# An antibody Fv against a Planctomycetales transport-associated protein

We began with an antibody Fv modelled against a transport-associated protein from Planctomycetales.

Target sequence: MEALAPACALVDHVHGLLSQSPHIAPRDLQVIADEGAVRLHGTVGSFFQKQMAQELLRRVDGVERIENLLQVNW

Starting Fv: VH: EVQLVESGGGLVQPGGSLRLSCAASEFTLSDYFMSWVRQAPGKGLEWVSVIIDEDSTYYADSVKGRFTISRDNSKNTLYLQMNSLRAEDTGVYYCARQNYPGFEYWGQGTLVTVSS VL: DIQMTQSPSSLSASVGDRVTITCQASQDIRYDLNWYQQKPGKAPKLLIFDADRLQTGVPSRFSASGSGTDFTFTISSLQPEDIATYYCHQYDIYSSTFGQGTRLEIK

A model of the two together, with the target as the first chain:
């Protein structure tokens, strides 16, 4: 088995945090991780929610950098 | 285009008070985190305060207890109430929209001078 | 609190020169570092975010690198319009810190 298991655990953790947050409420959320680099795709309702997603993840162990590609839908 | 316009600066004596305003256009303030950043003459930038929402505000230690950030959503305007002003509070005060990737939009600033 | 130390405090260079500015954080800040340009009498302008990503509309002669505690900002070929003070910025929603700035002048 290759080193994908740590990345899969991080992906599941990040996805869970964002999906379960009552303040972010993303739709079609995809989380991609390569070691500590996390990329987010999906839709949120406001720029406030996009920013909250960024700030929530800044505190997560194992997340070293974030590429936030969440789209804000009208 | 996004615009932020500060006003309310002026000359004030130590111990005095001022209220700064920042009028926003082309976006809704409550959709973003908003900050004040200041710059003493000839010196660097210093973060002052952020408002996330009416119940969540944060301040630099140097101003905590003396400054209050607030907003009026019906006027789309950010405020900074500055009390017990000191000489070291002298500087240009910028409002900035705080969003990923950082402070992307800034006003042009308003000058506050605290002097006897 | 995190302290940000820029080097040098000022420098003079000729048009066409490669310019390098460094920024050191007092503790590991991962990639949470931005670079701003401030021209005299103007508000700061965001140039680079997340340590090495170029903001839209910023010329490609600007670049940056680094992570953790040591960060570098580079202008590959200095232009006259690049006269400004440059700031690094440790970004944190609840408390953020700017470096003291680097004043860049043309010889």
């Amino acid at each position: 088995m290759e080193a994908l298991a740590p990345a899969c655990a991080l992906v599941d953790h990040v996805h869970g945090l964002l999906s379960q947050s009552p303040h972010i409420a993303p739709r079609d959320l995809q989380v991609i991780a390569d070691e500590g680099a996390v990329r987010l795709h999906g839709t949120v309702g406001s720029f406030f929610q996009k920013q909250m997603a960024q700030e929530l993840l800044r505190r997560v162990d194992g997340v070293e950098r974030i590429e936030n590609l969440l789209q804000v839908n009208w | 285009e996004v615009q932020l316009v500060e006003s309310g600066g002026g000359l004030v004596q130590p111990g005095g008070s001022l209220r700064l305003s920042c009028a926003a256009s082309e976006f809704t303030l409550s959709d973003y985190f908003m900050s004040w950043v200041r710059q003493a003459p000839g010196k660097g930038l210093e973060w002052v305060s952020v408002i996330i929402d009416e119940d969540s505000t944060y301040y630099a230690d140097s101003v905590k207890g003396r400054f209050t950030i607030s907003r009026d959503n019906s006027k789309n305007t950010l405020y900074l109430q500055m009390n017990s002003l000191r000489a070291e509070d002298t500087g240009v005060y910028y409002c900035a929209r705080q969003n990923y990737p950082g402070f992307e939009y800034w006003g042009q600033g308003t000058l506050v001078t605290v002097s006897s | 609190d995190i302290q940000m130390t820029q080097s040098p405090s000022s420098l003079s260079a000729s048009v066409g020169d490669r310019v390098t500015i460094t920024c050191q954080a007092s503790q590991d800040i991962r990639y949470d570092l931005n670079w701003y340009q401030q021209k005299p009498g103007k508000a700061p302008k965001l140039l680079i975010f997340d340590a090495d990503r170029l903001q839209t509309g910023v010329p490609s002669r600007f670049s940056a690198s680094g992570s953790g505690t040591d960060f570098t900002f580079t202008i590959s070929s200095l232009q006259p319009e690049d006269i400004a003070t440059y700031y690094c910025h440790q970004y944190d929603i609840y408390s953020s810190t700017f470096g003291q700035g680097t004043r860049l002048e043309i010889k």

Numbering ran sequentially along each chain. All structures and binding effects here were calculated, and would take experiments to confirm.

The Fv sat across a target helix and a neighbouring strand. Heavy-chain Tyr32, Phe33 and Ile52 covered the helix around Phe47, Phe48 and Met52, while heavy-chain Tyr100 reached target Gln51, Gln54 and Asn68. Light-chain Asp32, Asp52 and Asp92 formed salt bridges with target Arg58, Arg65 and Arg59, respectively. Each variant was compared with its parent, the best design up to that point.

## 1. Light-chain Y31I/D50R

Light-chain Tyr31 lay against target Glu64 and Arg65, and light-chain Asp50 made a backbone hydrogen bond with Arg65. The pair of mutations was predicted to be strongly deleterious, and the variant could not be placed reliably. Repulsion between arginines or loss of the ring could have been responsible.

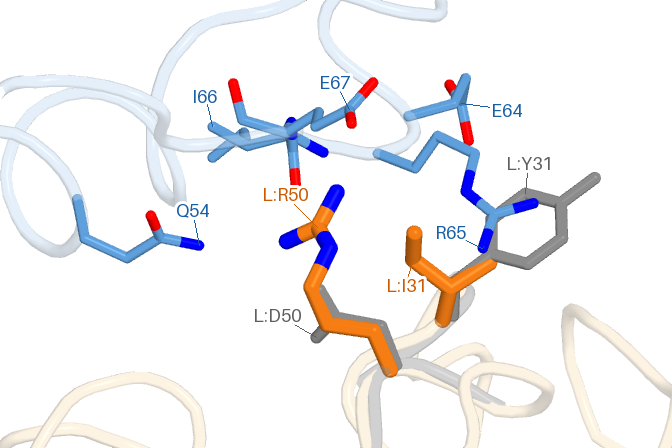
Light-chain Y31I/D50R overlaid on the parent's pose near target Glu64 and Arg65, with old side chains gray, new ones orange and target residues blue. Only one of the repeated predictions is pictured each time, with dashes for its possible hydrogen bonds; the text goes by what most predictions agree on, which may be fewer bonds.

## 2. Light-chain D50G/R53Q

Here light-chain Asp50 changed along with Arg53, which touched target Glu67 and sat near the like charge of target Arg65. The mutations were predicted to destabilize the complex, leaving its geometry uncertain. Any relief of repulsion may have been outweighed by the loss of the acid or the Glu67 contact.

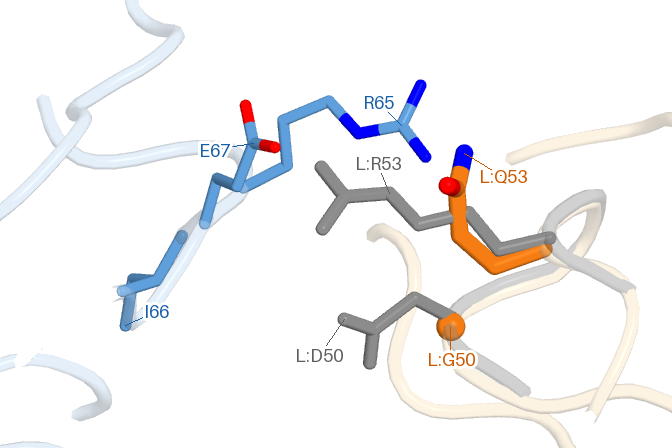
Light-chain D50G/R53Q overlaid on the parent's pose beside target Arg65, Ile66 and Glu67.

## 3. Heavy-chain Y32L/Q98H

Heavy-chain Tyr32 rested on target Phe47, and heavy-chain Gln98 grazed target Gln51. The predicted effect was neutral, so the parent stayed. Both replacements kept those contacts, although heavy-chain Ile52 left target Phe48. Leucine apparently supplied enough nonpolar surface for Phe47.

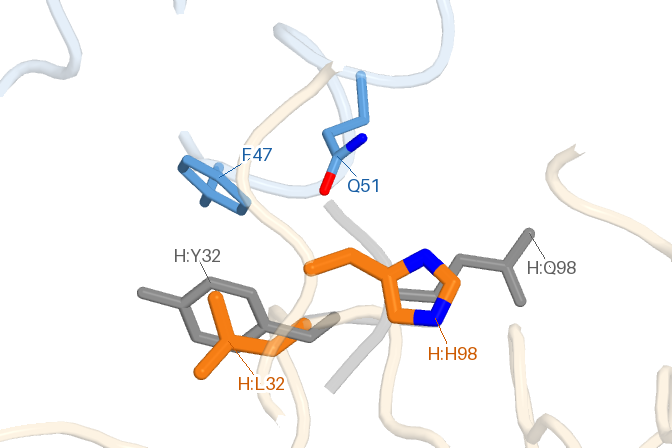
Heavy-chain Y32L/Q98H with target Phe47 and Gln51.

## 4. Light-chain D92L

Light-chain Asp92 paired with target Arg59 but also lay near the negative charge of target Glu55. Leucine was predicted to be deleterious, and no dependable binding mode emerged. The salt bridge was probably worth more than the repulsion cost.

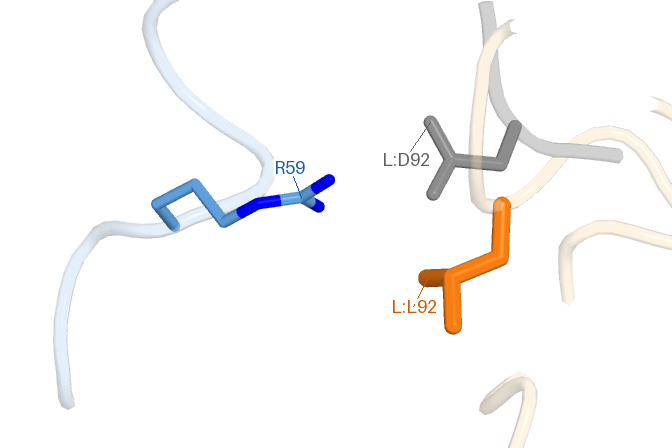
Light-chain D92L with target Arg59.

## 5. Heavy-chain Y32W/I52M

These mutations replaced heavy-chain Tyr32, on target Phe47, and heavy-chain Ile52, on target Phe48. They were predicted to be neutral and were not kept. Tryptophan stayed on Phe47, methionine met target Met52 instead, and heavy-chain Tyr100 gained a hydrogen bond to the target Ile66 backbone. This hydrophobic patch seemed to accept several shapes.

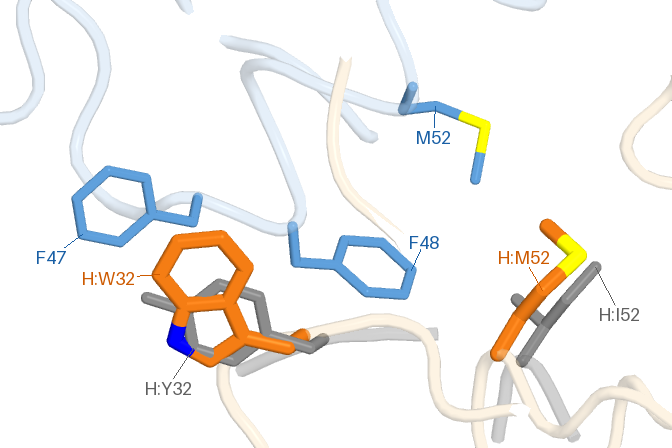
Heavy-chain Y32W/I52M with target Phe47, Phe48 and Met52.

## 6. Heavy-chain N99G

Heavy-chain Asn99, in CDR-H3, only brushed target Gln51. Glycine was predicted to be beneficial, and this variant became the parent. Contact at the site remained marginal, while light-chain Tyr91 gained packing against target Glu55 and light-chain Tyr31 lost target Glu64. Those shifts offered no clear explanation; perhaps dropping the side chain let the loop settle more comfortably.

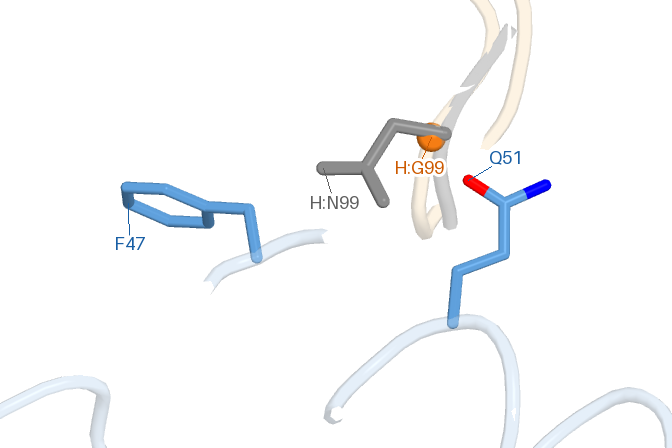
Heavy-chain N99G with target Phe47 and Gln51.

## 7. Light-chain D92L

In the new parent, light-chain Asp92 still paired with target Arg59. This time leucine was predicted to destabilize the complex severely, again with no trustworthy placement. The result supported a role for the negative charge beside that arginine.

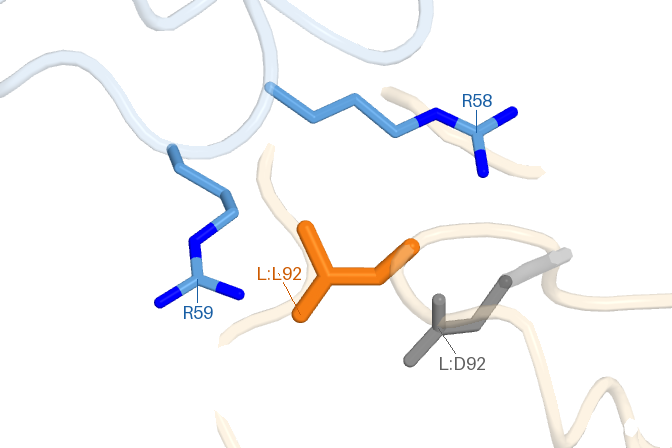
Light-chain D92L with target Arg58 and Arg59.

## 8. Heavy-chain D31Y / light-chain Y91L

Heavy-chain Asp31 shared a backbone-to-backbone hydrogen bond with target Phe48. Light-chain Tyr91 hydrogen-bonded to target Gln51 and Glu55 and leaned on Glu55 and Arg58. Together the mutations were predicted to be highly deleterious, and the arrangement was unresolved. Leucine could not replace tyrosine's side-chain hydrogen bonds, but the bulkier heavy-chain residue might equally have been at fault.

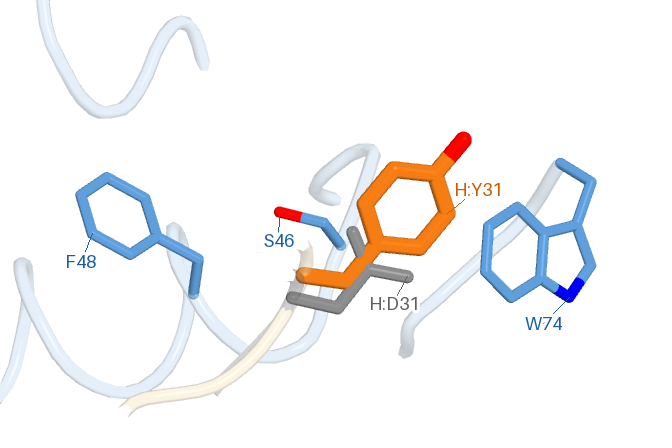
Heavy-chain D31Y with target Ser46, Phe48 and Trp74.

## 9. Heavy-chain Y32F/G99A

Heavy-chain Tyr32 contacted target Phe47, and heavy-chain Gly99 skimmed target Gln51. Predicted stability was essentially unchanged, and the parent was retained. Both new residues touched Phe47, while light-chain Tyr91 lost its packing against target Glu55 and light-chain Asp92 came near that like charge. The Tyr32 hydroxyl seemed dispensable, and a methyl group seemed tolerable at position 99.

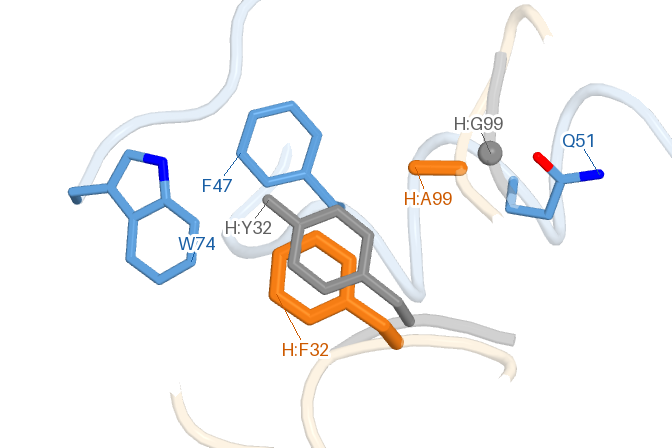
Heavy-chain Y32F/G99A with target Phe47, Gln51 and Trp74.

## 10. Heavy-chain Y100L

Heavy-chain Tyr100 lay against target Gln54 and Asn68 and hydrogen-bonded to the Asn68 backbone. Leucine was predicted to stabilize the complex and was carried forward. It nestled among target Phe47, Lys50, Gln51, Gln54 and Asn68, although light-chain Tyr91 lost its hydrogen bond to Gln51. The branched side chain probably fitted better between helix and strand, where even polar residues offered carbon surfaces to pack against.

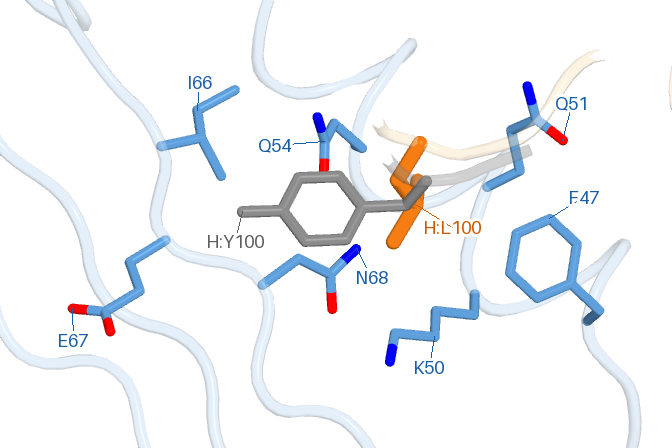
Heavy-chain Y100L among target Phe47, Lys50, Gln51, Gln54 and Asn68.

## 11. Heavy-chain Y32S / light-chain Y31N

Heavy-chain Tyr32 covered target Phe47, and light-chain Tyr31 covered target Arg65. Making both small and polar was predicted to be strongly deleterious, with no credible model of the complex. Lost packing was a plausible cause, though this variant could not show at which site.

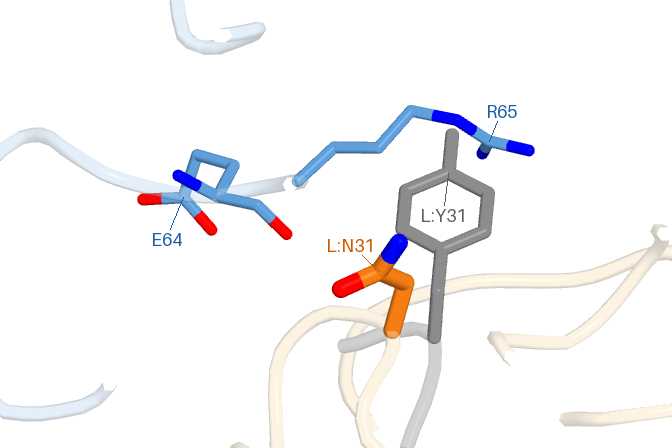
Light-chain Y31N with target Glu64 and Arg65.

## 12. Heavy-chain F33P / light-chain Y91D

Heavy-chain Phe33 spanned target Phe48, Gln51, Met52 and Glu55. Light-chain Tyr91 hydrogen-bonded to Glu55 and lay against it and target Arg58. The prediction was marked destabilization, and the Fv's position was uncertain. Proline removed a broad aromatic surface, and aspartate may have repelled Glu55; either could have sufficed.

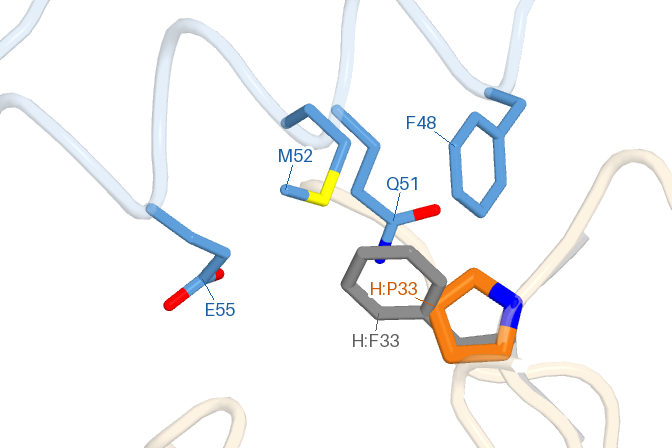
Heavy-chain F33P overlaid on the parent's pose near target Phe48, Gln51, Met52 and Glu55.

## 13. Light-chain Y31N

Now light-chain Tyr31, resting on target Arg65, changed alone. Asparagine was predicted to be severely deleterious and gave no reliable geometry. This mutation could therefore account for variant 11 by itself, leaving heavy-chain Y32S unjudged. A short amide probably could not cover the arginine as the ring had.

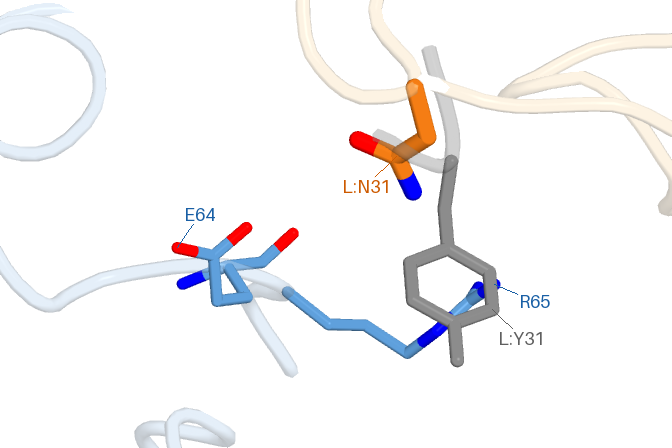
Light-chain Y31N with target Glu64 and Arg65.

## 14. Heavy-chain Q98N/P101D

Heavy-chain Gln98 lightly touched target Phe47, Gln51 and Glu55, while heavy-chain Pro101 had no consistent partner. The pair was predicted to be beneficial and gave us a new parent.

Asn98 remained peripheral, but Asp101 hydrogen-bonded to target Gln54 and formed a salt bridge with target Arg58. Heavy-chain Leu100 gained backbone hydrogen bonds with target Gln51 and Arg58, and light-chain Asp50 gained a salt bridge with target Arg65. Light-chain Tyr91 lost its contacts with Glu55 and Arg58. The new polar network suggested an explanation, although neither mutation was tested alone.

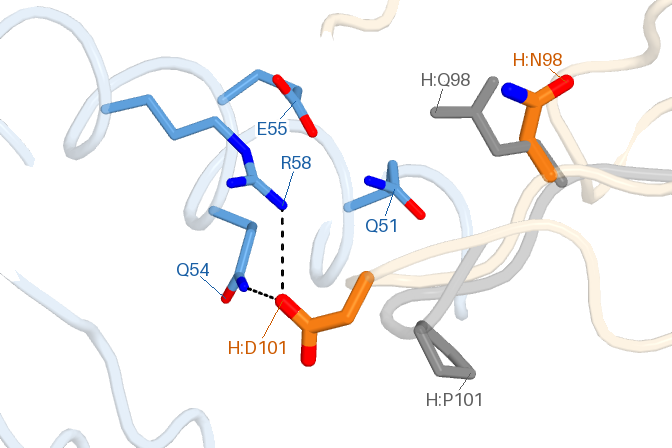
Heavy-chain Q98N/P101D with target Gln51, Gln54, Glu55 and Arg58.

## 15. Light-chain Y31D

In this parent, light-chain Tyr31 lay across target Glu64 and Arg65. Aspartate was predicted to destabilize the complex greatly. It did form a salt bridge with Arg65, and heavy-chain Leu100 gained a backbone hydrogen bond with target Gln54. As with asparagine, the likely problem was the missing ring, which charge pairing did not make up for.

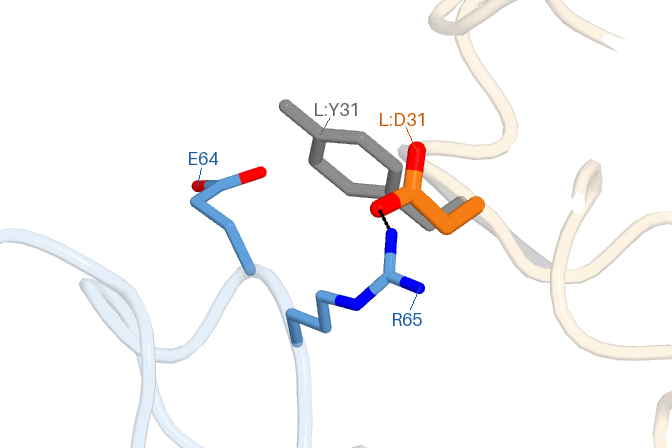
Light-chain Y31D with target Glu64 and Arg65.

## 16. Heavy-chain L100S

Heavy-chain Leu100 filled the space among target Phe47, Lys50, Gln51, Gln54 and Asn68, with backbone hydrogen bonds to Gln51 and Arg58. Serine was predicted to be highly deleterious. Only the bond to Arg58 survived, and heavy-chain Asp101 lost its salt bridge. Serine was probably too small and polar for a site that accommodated tyrosine and favored leucine.

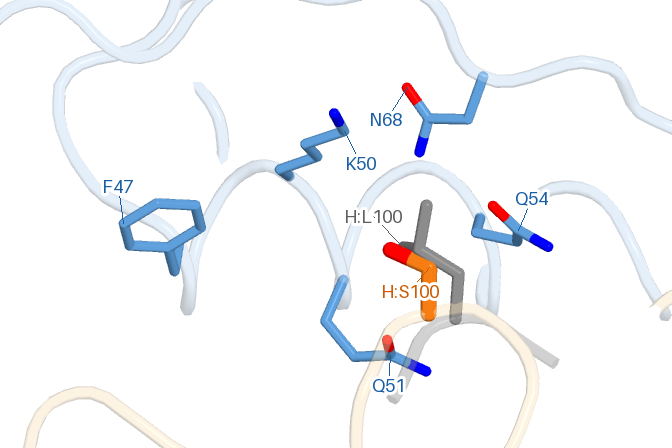
Heavy-chain L100S among target Phe47, Lys50, Gln51, Gln54 and Asn68.

## 17. Light-chain D32L/D52W

Light-chain Asp32 and Asp52 formed salt bridges with target Arg58 and Arg65, respectively. The hydrophobic replacements were predicted to destabilize the complex sharply. Each still touched its arginine, but without charge pairing. Heavy-chain Leu100 also lost target Phe47, and light-chain Arg30 and Tyr31 lost their packing on target Glu64 and Arg65, respectively. Nonpolar contact seemed a poor substitute at one or both sites.

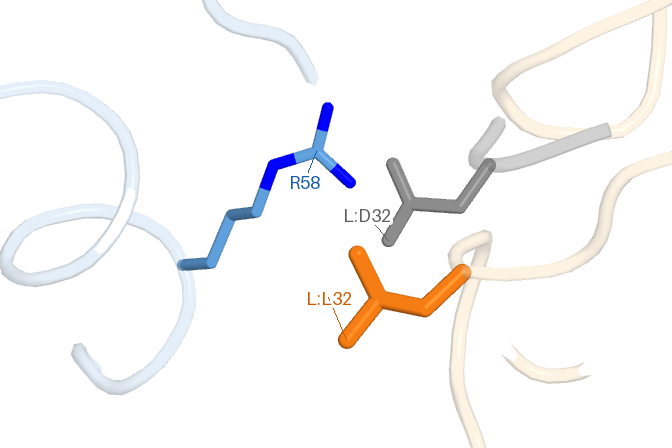
Light-chain D32L/D52W, with target Arg58 drawn.

## What the predictions favored

The best design was variant 14, carrying heavy-chain Q98N/N99G/Y100L/P101D, all in CDR-H3. It had a confidently modelled interface and was predicted to be far better than the starting Fv.

Final Fv: VH: EVQLVESGGGLVQPGGSLRLSCAASEFTLSDYFMSWVRQAPGKGLEWVSVIIDEDSTYYADSVKGRFTISRDNSKNTLYLQMNSLRAEDTGVYYCARNGLDGFEYWGQGTLVTVSS VL: DIQMTQSPSSLSASVGDRVTITCQASQDIRYDLNWYQQKPGKAPKLLIFDADRLQTGVPSRFSASGSGTDFTFTISSLQPEDIATYYCHQYDIYSSTFGQGTRLEIK

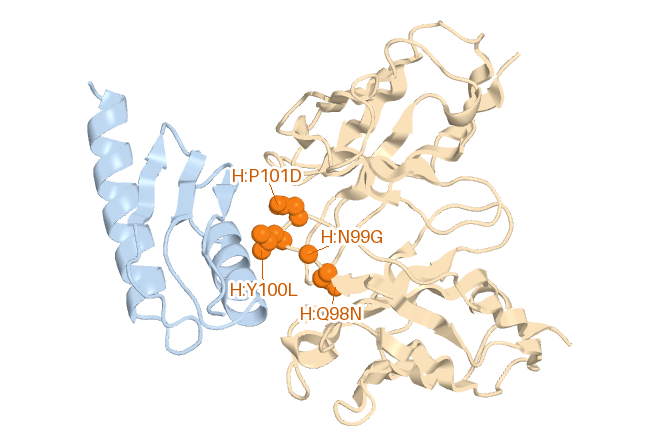
The final complex, with the target pale blue, the Fv pale orange and side chains differing from the start as orange spheres.

Around target Phe47, Phe48 and Met52, the predictions favored nonpolar cover from heavy-chain positions 32, 33 and 52, with several hydrophobic shapes tolerated at 32. In CDR-H3, they favored a small residue at 99 and leucine at 100, wedged between helix and strand. Aspartate at 101, introduced together with Asn98, engaged target Gln54 and Arg58.

On the light chain, they favored keeping the aromatic ring at 31 over target Glu64 and Arg65, and acids at 32, 50 and 52 facing target Arg58 and Arg65, although those acids were only changed in pairs of mutations. Light-chain Asp92 was also preferred to leucine in earlier parents, though its salt bridge was absent from the final model.

The changes to avoid were short polar residues at light-chain 31 or heavy-chain 100, and hydrophobic replacements for the acids facing arginines. In these models, the target's arginines called for both opposite charge and aromatic cover, each in its own place.